The target is a DUF4286 domain-containing protein from Porphyromonas, possibly just one domain of it.

Target sequence: MVLYNITWVTEAAVEETLIDYLRSTFIPSVVSDGSMHSPALHRIEKGAQEEGVSLALHFFADQLTDIDEYWCGPGAKHIATLIGKFGNRVMGFATMMRRIEL

Starting binder: MDPILSQLIDAVRKQLFPDDESAEELLRKLEEIKAEIDEALASGAEETLRDALASGGIPVPVFAFGRDEREQLEAFREFLTRAIEEVRRRQ

A model of the two together, with the target as the first chain:
Amino acid sequence: MVLYNITWVTEAAVEETLIDYLRSTFIPSVVSDGSMHSPALHRIEKGAQEEGVSLALHFFADQLTDIDEYWCGPGAKHIATLIGKFGNRVMGFATMMRRIEL
Amino acid sequence: MDPILSQLIDAVRKQLFPDDESAEELLRKLEEIKAEIDEALASGAEETLRDALASGGIPVPVFAFGRDEREQLEAFREFLTRAIEEVRRRQ
Repeated sequence: MVLYNITWVTEAAVEETLIDYLRSTFIPSVVSDGSMHSPALHRIEKGAQEEGVSLALHFFADQLTDIDEYWCGPGAKHIATLIGKFGNRVMGFATMMRRIEL
Repeated sequence: MDPILSQLIDAVRKQLFPDDESAEELLRKLEEIKAEIDEALASGAEETLRDALASGGIPVPVFAFGRDEREQLEAFREFLTRAIEEVRRRQ
């Protein structure tokens, strides 16, 4: 099982709108496409002097190839739509992690 | 300076180096990844490098998605160039 995490960064004024969009549009669209599941969204806590907002949005997939196929295809369209809506006020990076059995 | 780019660089730094680390250590890592990308692009090893970076948990900017492996690495190299410049400017 593989975890796909997208770290989104934005300014405080945009946070609520970004979270609303993720909750109402981005996450449901990704999950309904069928290969990503178990979404979770977290705010990454920052130090007192750090500015801005960082959010961690993760999904699980069964195999690494499922992640590659999805985010190079349908997932890229959802990302492009999000970037088109927020412009340069939101940026992000993605990280793939292989689950280690415990 | 772009404040969102600055935030993205800080988030990537924390993910790559969750403990205390110097700007010098961050620069070394960023330059190493960029050099690996340059070598893969020159030798045609794009798919192999992309898979290795993914397996190593190396962050990939989301604006690189929806492109072929070569275009993804080129976009990532561009990001790394801007990130290296920003880290150096802060010093």

Every structure and every effect on binding described here is predicted by computation, not measured.

What does Leu5Ile + Leu8Ala + Val62Ile do to the starting binder? Predicted binding stays about the same, and the starting design remains the parent, the design on which changes are made. Its helix residues Leu5 and Leu8 touch target Met91, with Leu8 also reaching Val9, Gly92 and Phe93, while strand residue Val62 meets target Trp8 and Ile79. The variant cannot be placed reliably, so the tie does not show that these contacts are dispensable.

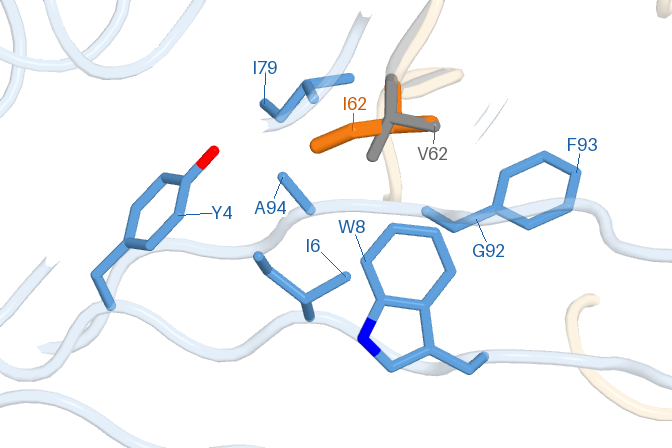
Val62Ile near target Trp8, Ile79 and Phe93, with the old side chain gray, the new one orange and target residues blue. In every panel, a dashed line is a polar contact in that particular model; the text follows the consensus of the predictions, so the two can differ.

How does Ile58Val + Pro61Asp fare? It is predicted to bind worse. In the parent, Ile58 only grazes target Ala94, and Pro61 skims Gly92 and Phe93. A charge may be unwelcome beside this nonpolar strand, but the variant's position is too uncertain to tell.

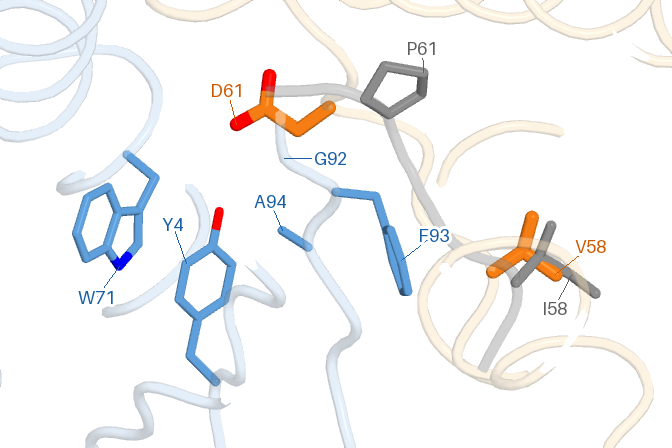
Pro61Asp + Ile58Val laid onto the parent's pose, near target Gly92, Phe93 and Ala94.

What about Leu8Glu + Gln15Met? The pair is predicted to destabilize the complex. Glutamate brings a charge to Leu8's greasy site, and methionine cannot reproduce Gln15's hydrogen bond to target Thr95. Either could matter, and no dependable pose settles it.

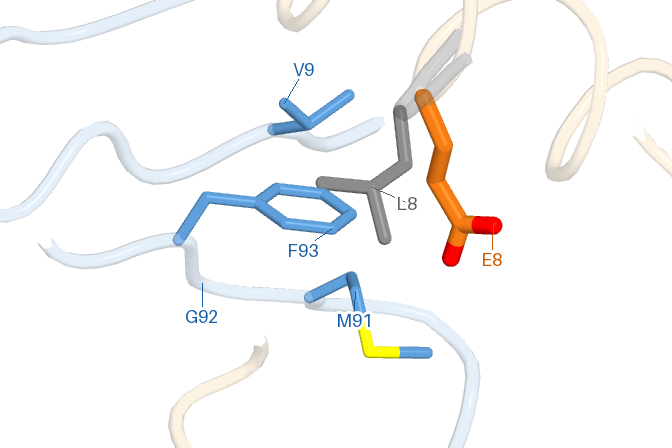
Leu8Glu beside target Val9, Met91, Gly92 and Phe93.

And the combination Leu8Glu + Val62Leu? Predicted binding is again worse, with no trustworthy placement. Val62 forms a backbone hydrogen bond with target Gly92, and leucine favors strands less than valine does. Still, the shared glutamate is the simpler suspect.

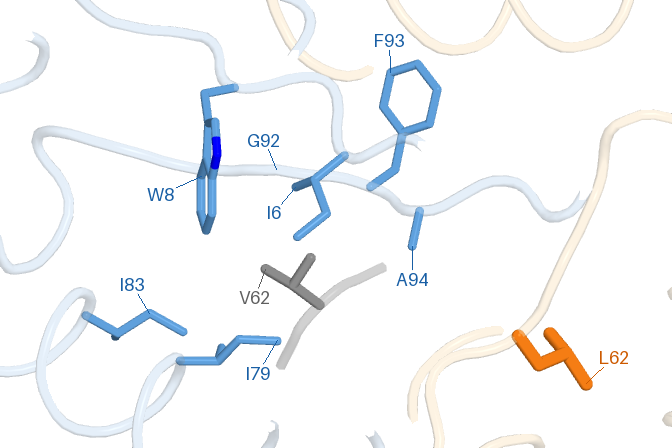
Val62Leu laid onto the parent's pose, among target Trp8, Ile79 and Phe93.

What happens with Phe65Pro + Glu69Leu? This variant is predicted to bind better and becomes the parent. Loop residue Phe65 touched target Tyr4, Ile79 and Ala94; proline instead rests against Ala76 and Ala80 on a target helix, and binder Val62 loses Trp8. A compact, rigid ring may suit those small alanines. Position 69 has no steady contact before or after, though removing its charge could also contribute.

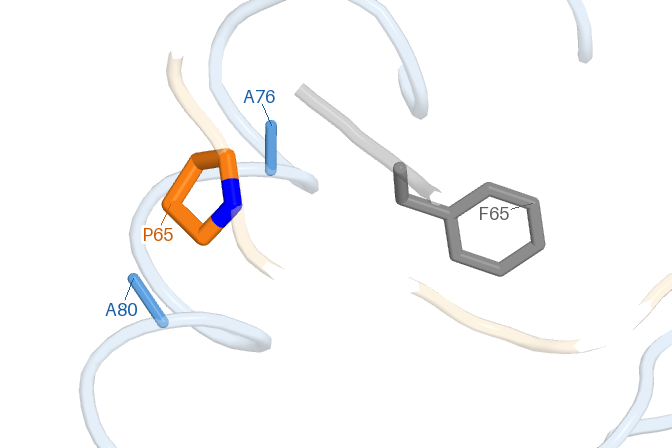
Phe65Pro near target Ala76 and Ala80, with the old binder laid onto the new pose.

What follows from Ile4Phe + Pro59Ile? The variant is predicted to bind far worse. In the parent, Ile4 sits against target Thr10, Arg89 and Met91, and Pro59 against Phe93. An aromatic ring might crowd the first site, or the loop might need proline's stiffness; with no reliable pose, both are guesses.

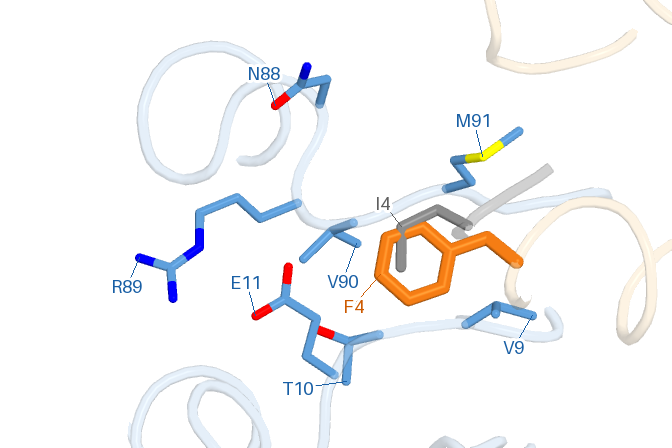
Ile4Phe near target Thr10, Arg89 and Met91.

How does Ala11Ile + Pro59Thr compare? It is predicted to destabilize the complex. Both original residues touch target Phe93, and their replacements branch close to the backbone, which may fit awkwardly there. The variant's binding mode is unresolved.

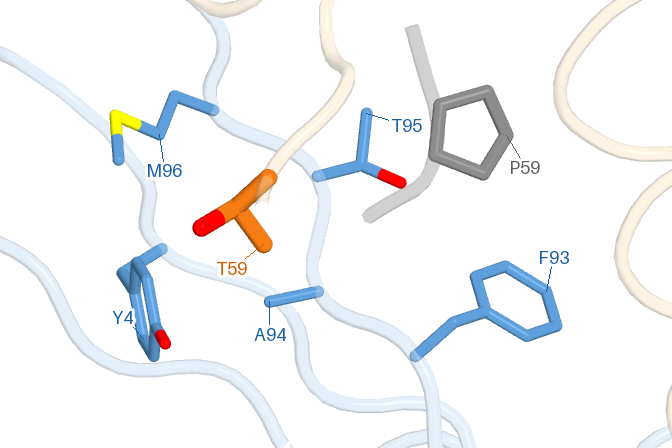
Pro59Thr laid onto the parent's pose, near target Phe93, Ala94 and Thr95.

Where does Leu8Glu + Ala11Gly + Val62Ile lead? To much worse predicted binding, without a credible pose. Besides putting a charge at position 8, it removes Ala11's methyl group from target Phe93, and glycine tends to loosen a helix.

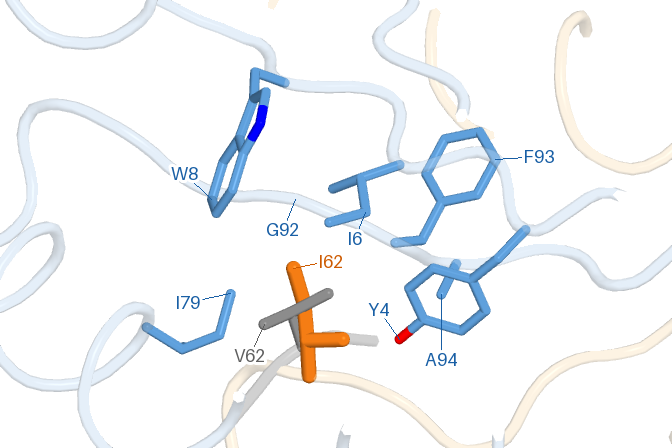
Val62Ile laid onto the parent's pose, near target Ile79, Gly92 and Phe93.

What is the effect of Ile4Trp + Leu8Glu? It is predicted to destabilize the complex severely. Two aliphatic residues that share target Met91 give way to a bulky ring and a charge. The variant cannot be positioned reliably, but Leu8Glu has now lost with every partner, suggesting that this patch tolerates an acid poorly.

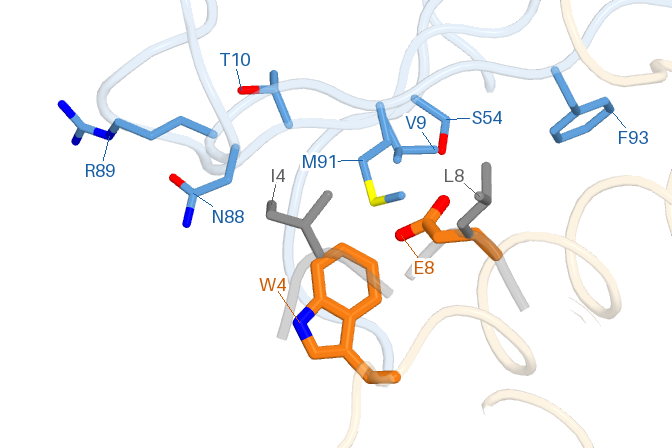
Ile4Trp + Leu8Glu laid onto the parent's pose, near target Val9, Met91 and Phe93.

What comes of Pro3Arg + Gln7Leu + Asp68Asn? The trio is predicted to stabilize the complex and is carried forward. Pro3 had no lasting contact, whereas arginine forms salt bridges with target Glu11 and Glu51. Leu7 keeps glutamine's contact with target Val9 and adds Glu51 and Gly52. Binder residue 68 makes no steady contact in either form, while a close approach between binder Asp51 and target Asp68 disappears. Charge pairing and extra packing plausibly both help.

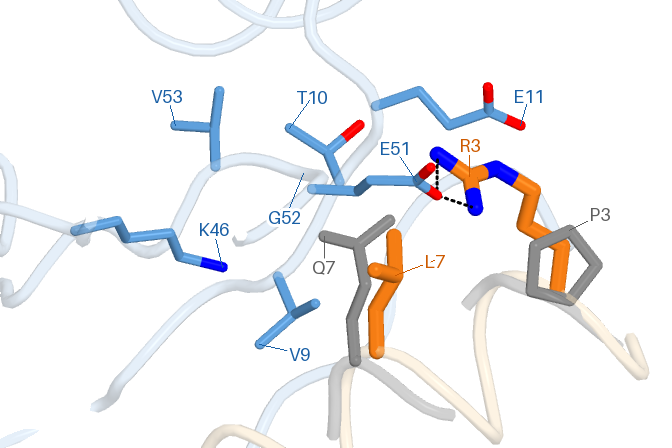
Gln7Leu + Pro3Arg near target Val9, Glu11, Glu51 and Gly52.

What about Arg3Lys + Arg50Lys? Although the charges are unchanged, the variant is predicted to bind worse. Lys3 keeps the salt bridge to target Glu51 but loses the one to Glu11. Lys50 still pairs with target Asp68 but no longer packs against it, and binder Ala54 loses Met96. Arginine's broad, flat tip may engage these acids more fully.

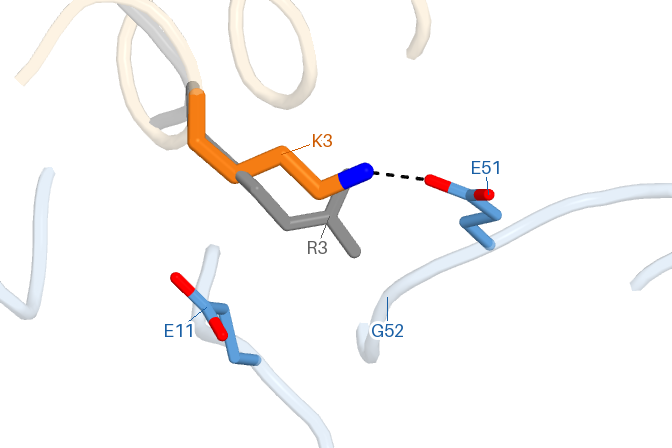
Arg3Lys beside target Glu11, Glu51 and Gly52.

How does the complex respond to Ala11Arg + Gly66Ala? The pair is predicted to stabilize it, giving a new parent. Ala11 touched only target Phe93. Arginine also reaches Thr7, Val9, Ile44 and Ser54, hydrogen-bonds to Ser54 and forms a salt bridge with Glu50. Its long stem and charged tip seem to offer what isoleucine and glycine could not. Position 66 merely brushes target Cys72 and Ala76 either way, so arginine is the likelier contributor, though it is not tested alone.

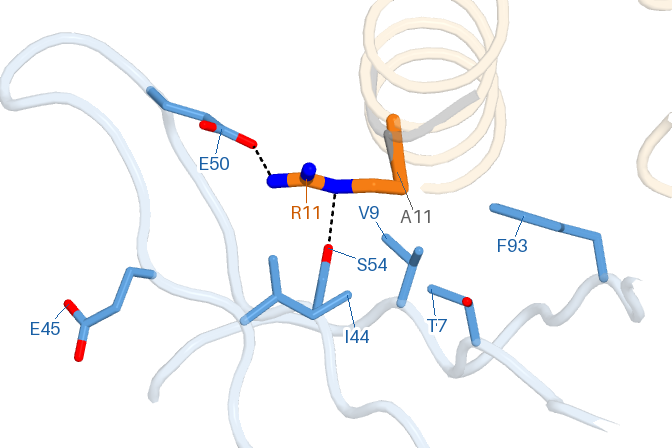
Ala11Arg among target Thr7, Val9, Ile44, Glu50, Ser54 and Phe93.

What does Val12Ile + Pro61Gly bring? This variant is predicted to bind far better and takes over as parent. Ile12 touches target Phe93, as valine did. Gly61 makes a backbone hydrogen bond with target Ala94; unlike proline, glycine has an amide hydrogen to offer. Binder Val60 gains packing with Ala94 and Met96, and Phe63 with Ile6, while Val62 loses its hold on Gly92 and Gln15 its hydrogen bond to Thr95. The strand appears to resettle. Since the variant with aspartate here lost, glycine's smallness and flexibility may matter too.

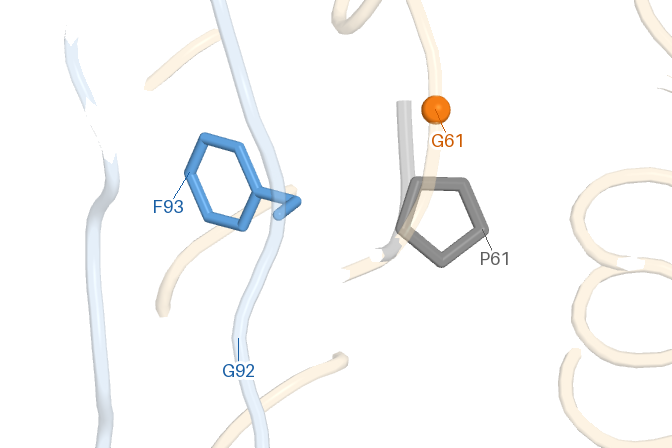
Pro61Gly beside target Gly92 and Phe93.

And Ile12Gln + Pro65Ile? It is predicted to bind far worse. Glutamine puts a polar group where Ile12 meets target Phe93, and isoleucine removes the loop constraint of Pro65, which now lies against Ile79 and Ala80. No convincing pose emerges to separate these explanations.

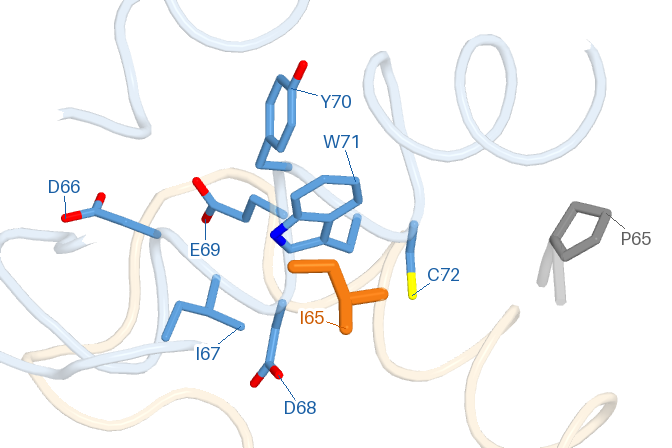
Pro65Ile laid onto the parent's pose, with target Asp68, Trp71 and Cys72 among the residues drawn.

What happens with Lys14His + Asp51Arg? The pair is predicted to destabilize the complex. His14 keeps lysine's contact with target Glu50 and adds a hydrogen bond, and Arg51 leans on target Leu64, which aspartate hardly reached. Binder Gln72 also gains Cys72. However, Ile4 loses target Glu11, Arg50 loses Leu64, and Arg11 loses its hydrogen bond to Ser54. These indirect losses may outweigh the gains.

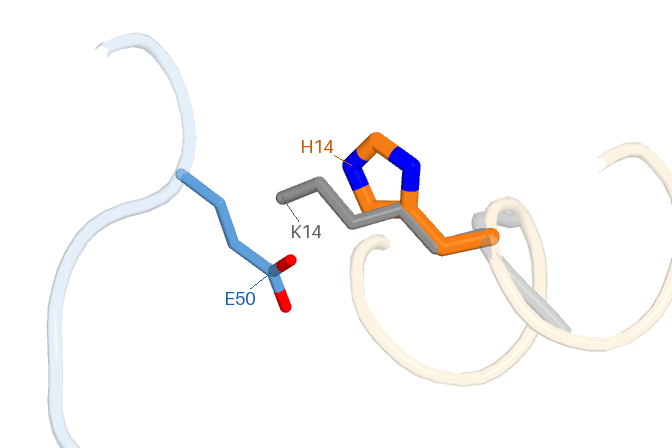
Lys14His beside target Glu50.

How does Leu8Val + Leu69Glu turn out? Predicted binding is much worse. Val8 keeps target Val9, Met91 and Phe93 but misses Gly92. Leu69 only skimmed target Cys72, whereas glutamate lies close to the like-charged target Asp68. Binder Ile4, Leu5 and Arg50 lose contacts, while Pro59, Phe63 and Gln72 gain others. Repulsion is a plausible cause, consistent with the earlier gain when Glu69 was replaced, but the shorter Val8 may share the blame.

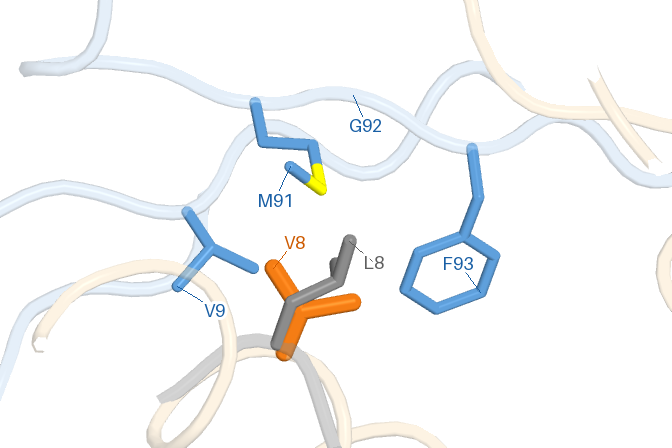
Leu8Val against target Val9, Met91, Gly92 and Phe93.

What does Ile4Leu + Leu5Ala do? It is predicted to bind worse. Leu4 trades target Glu11 for Val9, Ala5 still touches Met91, and binder Lys14 loses Glu50. Alanine probably covers less of the methionine, but the contacts alone do not clearly explain the drop.

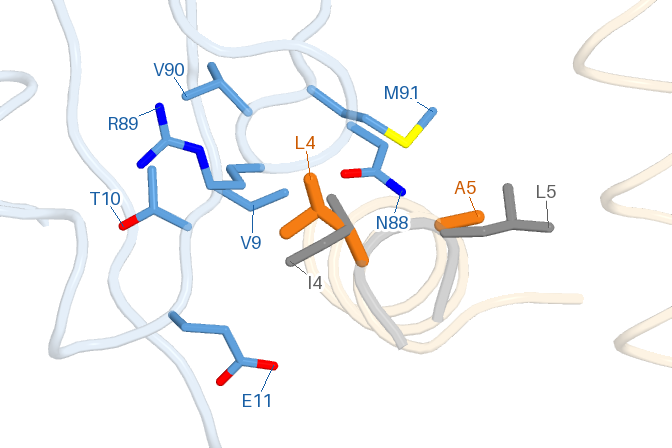
Ile4Leu + Leu5Ala near target Val9, Glu11 and Met91.

The best design carries Pro3Arg + Gln7Leu + Ala11Arg + Val12Ile + Pro61Gly + Phe65Pro + Gly66Ala + Asp68Asn + Glu69Leu. It is predicted to bind far better than the start, with a confidently modelled interface.

Final binder: MDRILSLLIDRIRKQLFPDDESAEELLRKLEEIKAEIDEALASGAEETLRDALASGGIPVGVFAPARNLREQLEAFREFLTRAIEEVRRRQ

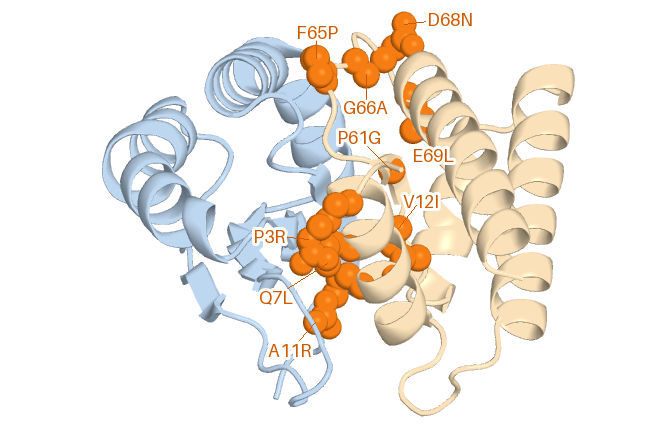
The whole final complex, with the target pale blue, the binder pale orange and side chains that differ from the start as orange spheres.

So what does this target want? The predictions favor aliphatic side chains at binder positions 4, 5, 7, 8 and 12, covering target Val9, Met91 and Phe93. They favor arginine around that patch: Arg3 for target Glu11 and Glu51, Arg11 for Ser54 and its neighbors, and Arg50 for Asp68. Along the binder's strand, Val60 and Gly61 make backbone hydrogen bonds with target Ala94. Phe63 bonds to the backbone of Gly92 and nestles among target Ile6, Trp8, Phe26, Ile79, Leu82 and Ile83, while the compact Pro65 rests on Ile79 and Ala80.

The predictions disfavor acids at binder positions 8, 61 and 69, aromatic rings at 4, a polar residue at 12, lysine in place of Arg3 and Arg50, and replacing Pro59 or Pro65. Because every change comes with at least one other, these preferences are inferences from combinations.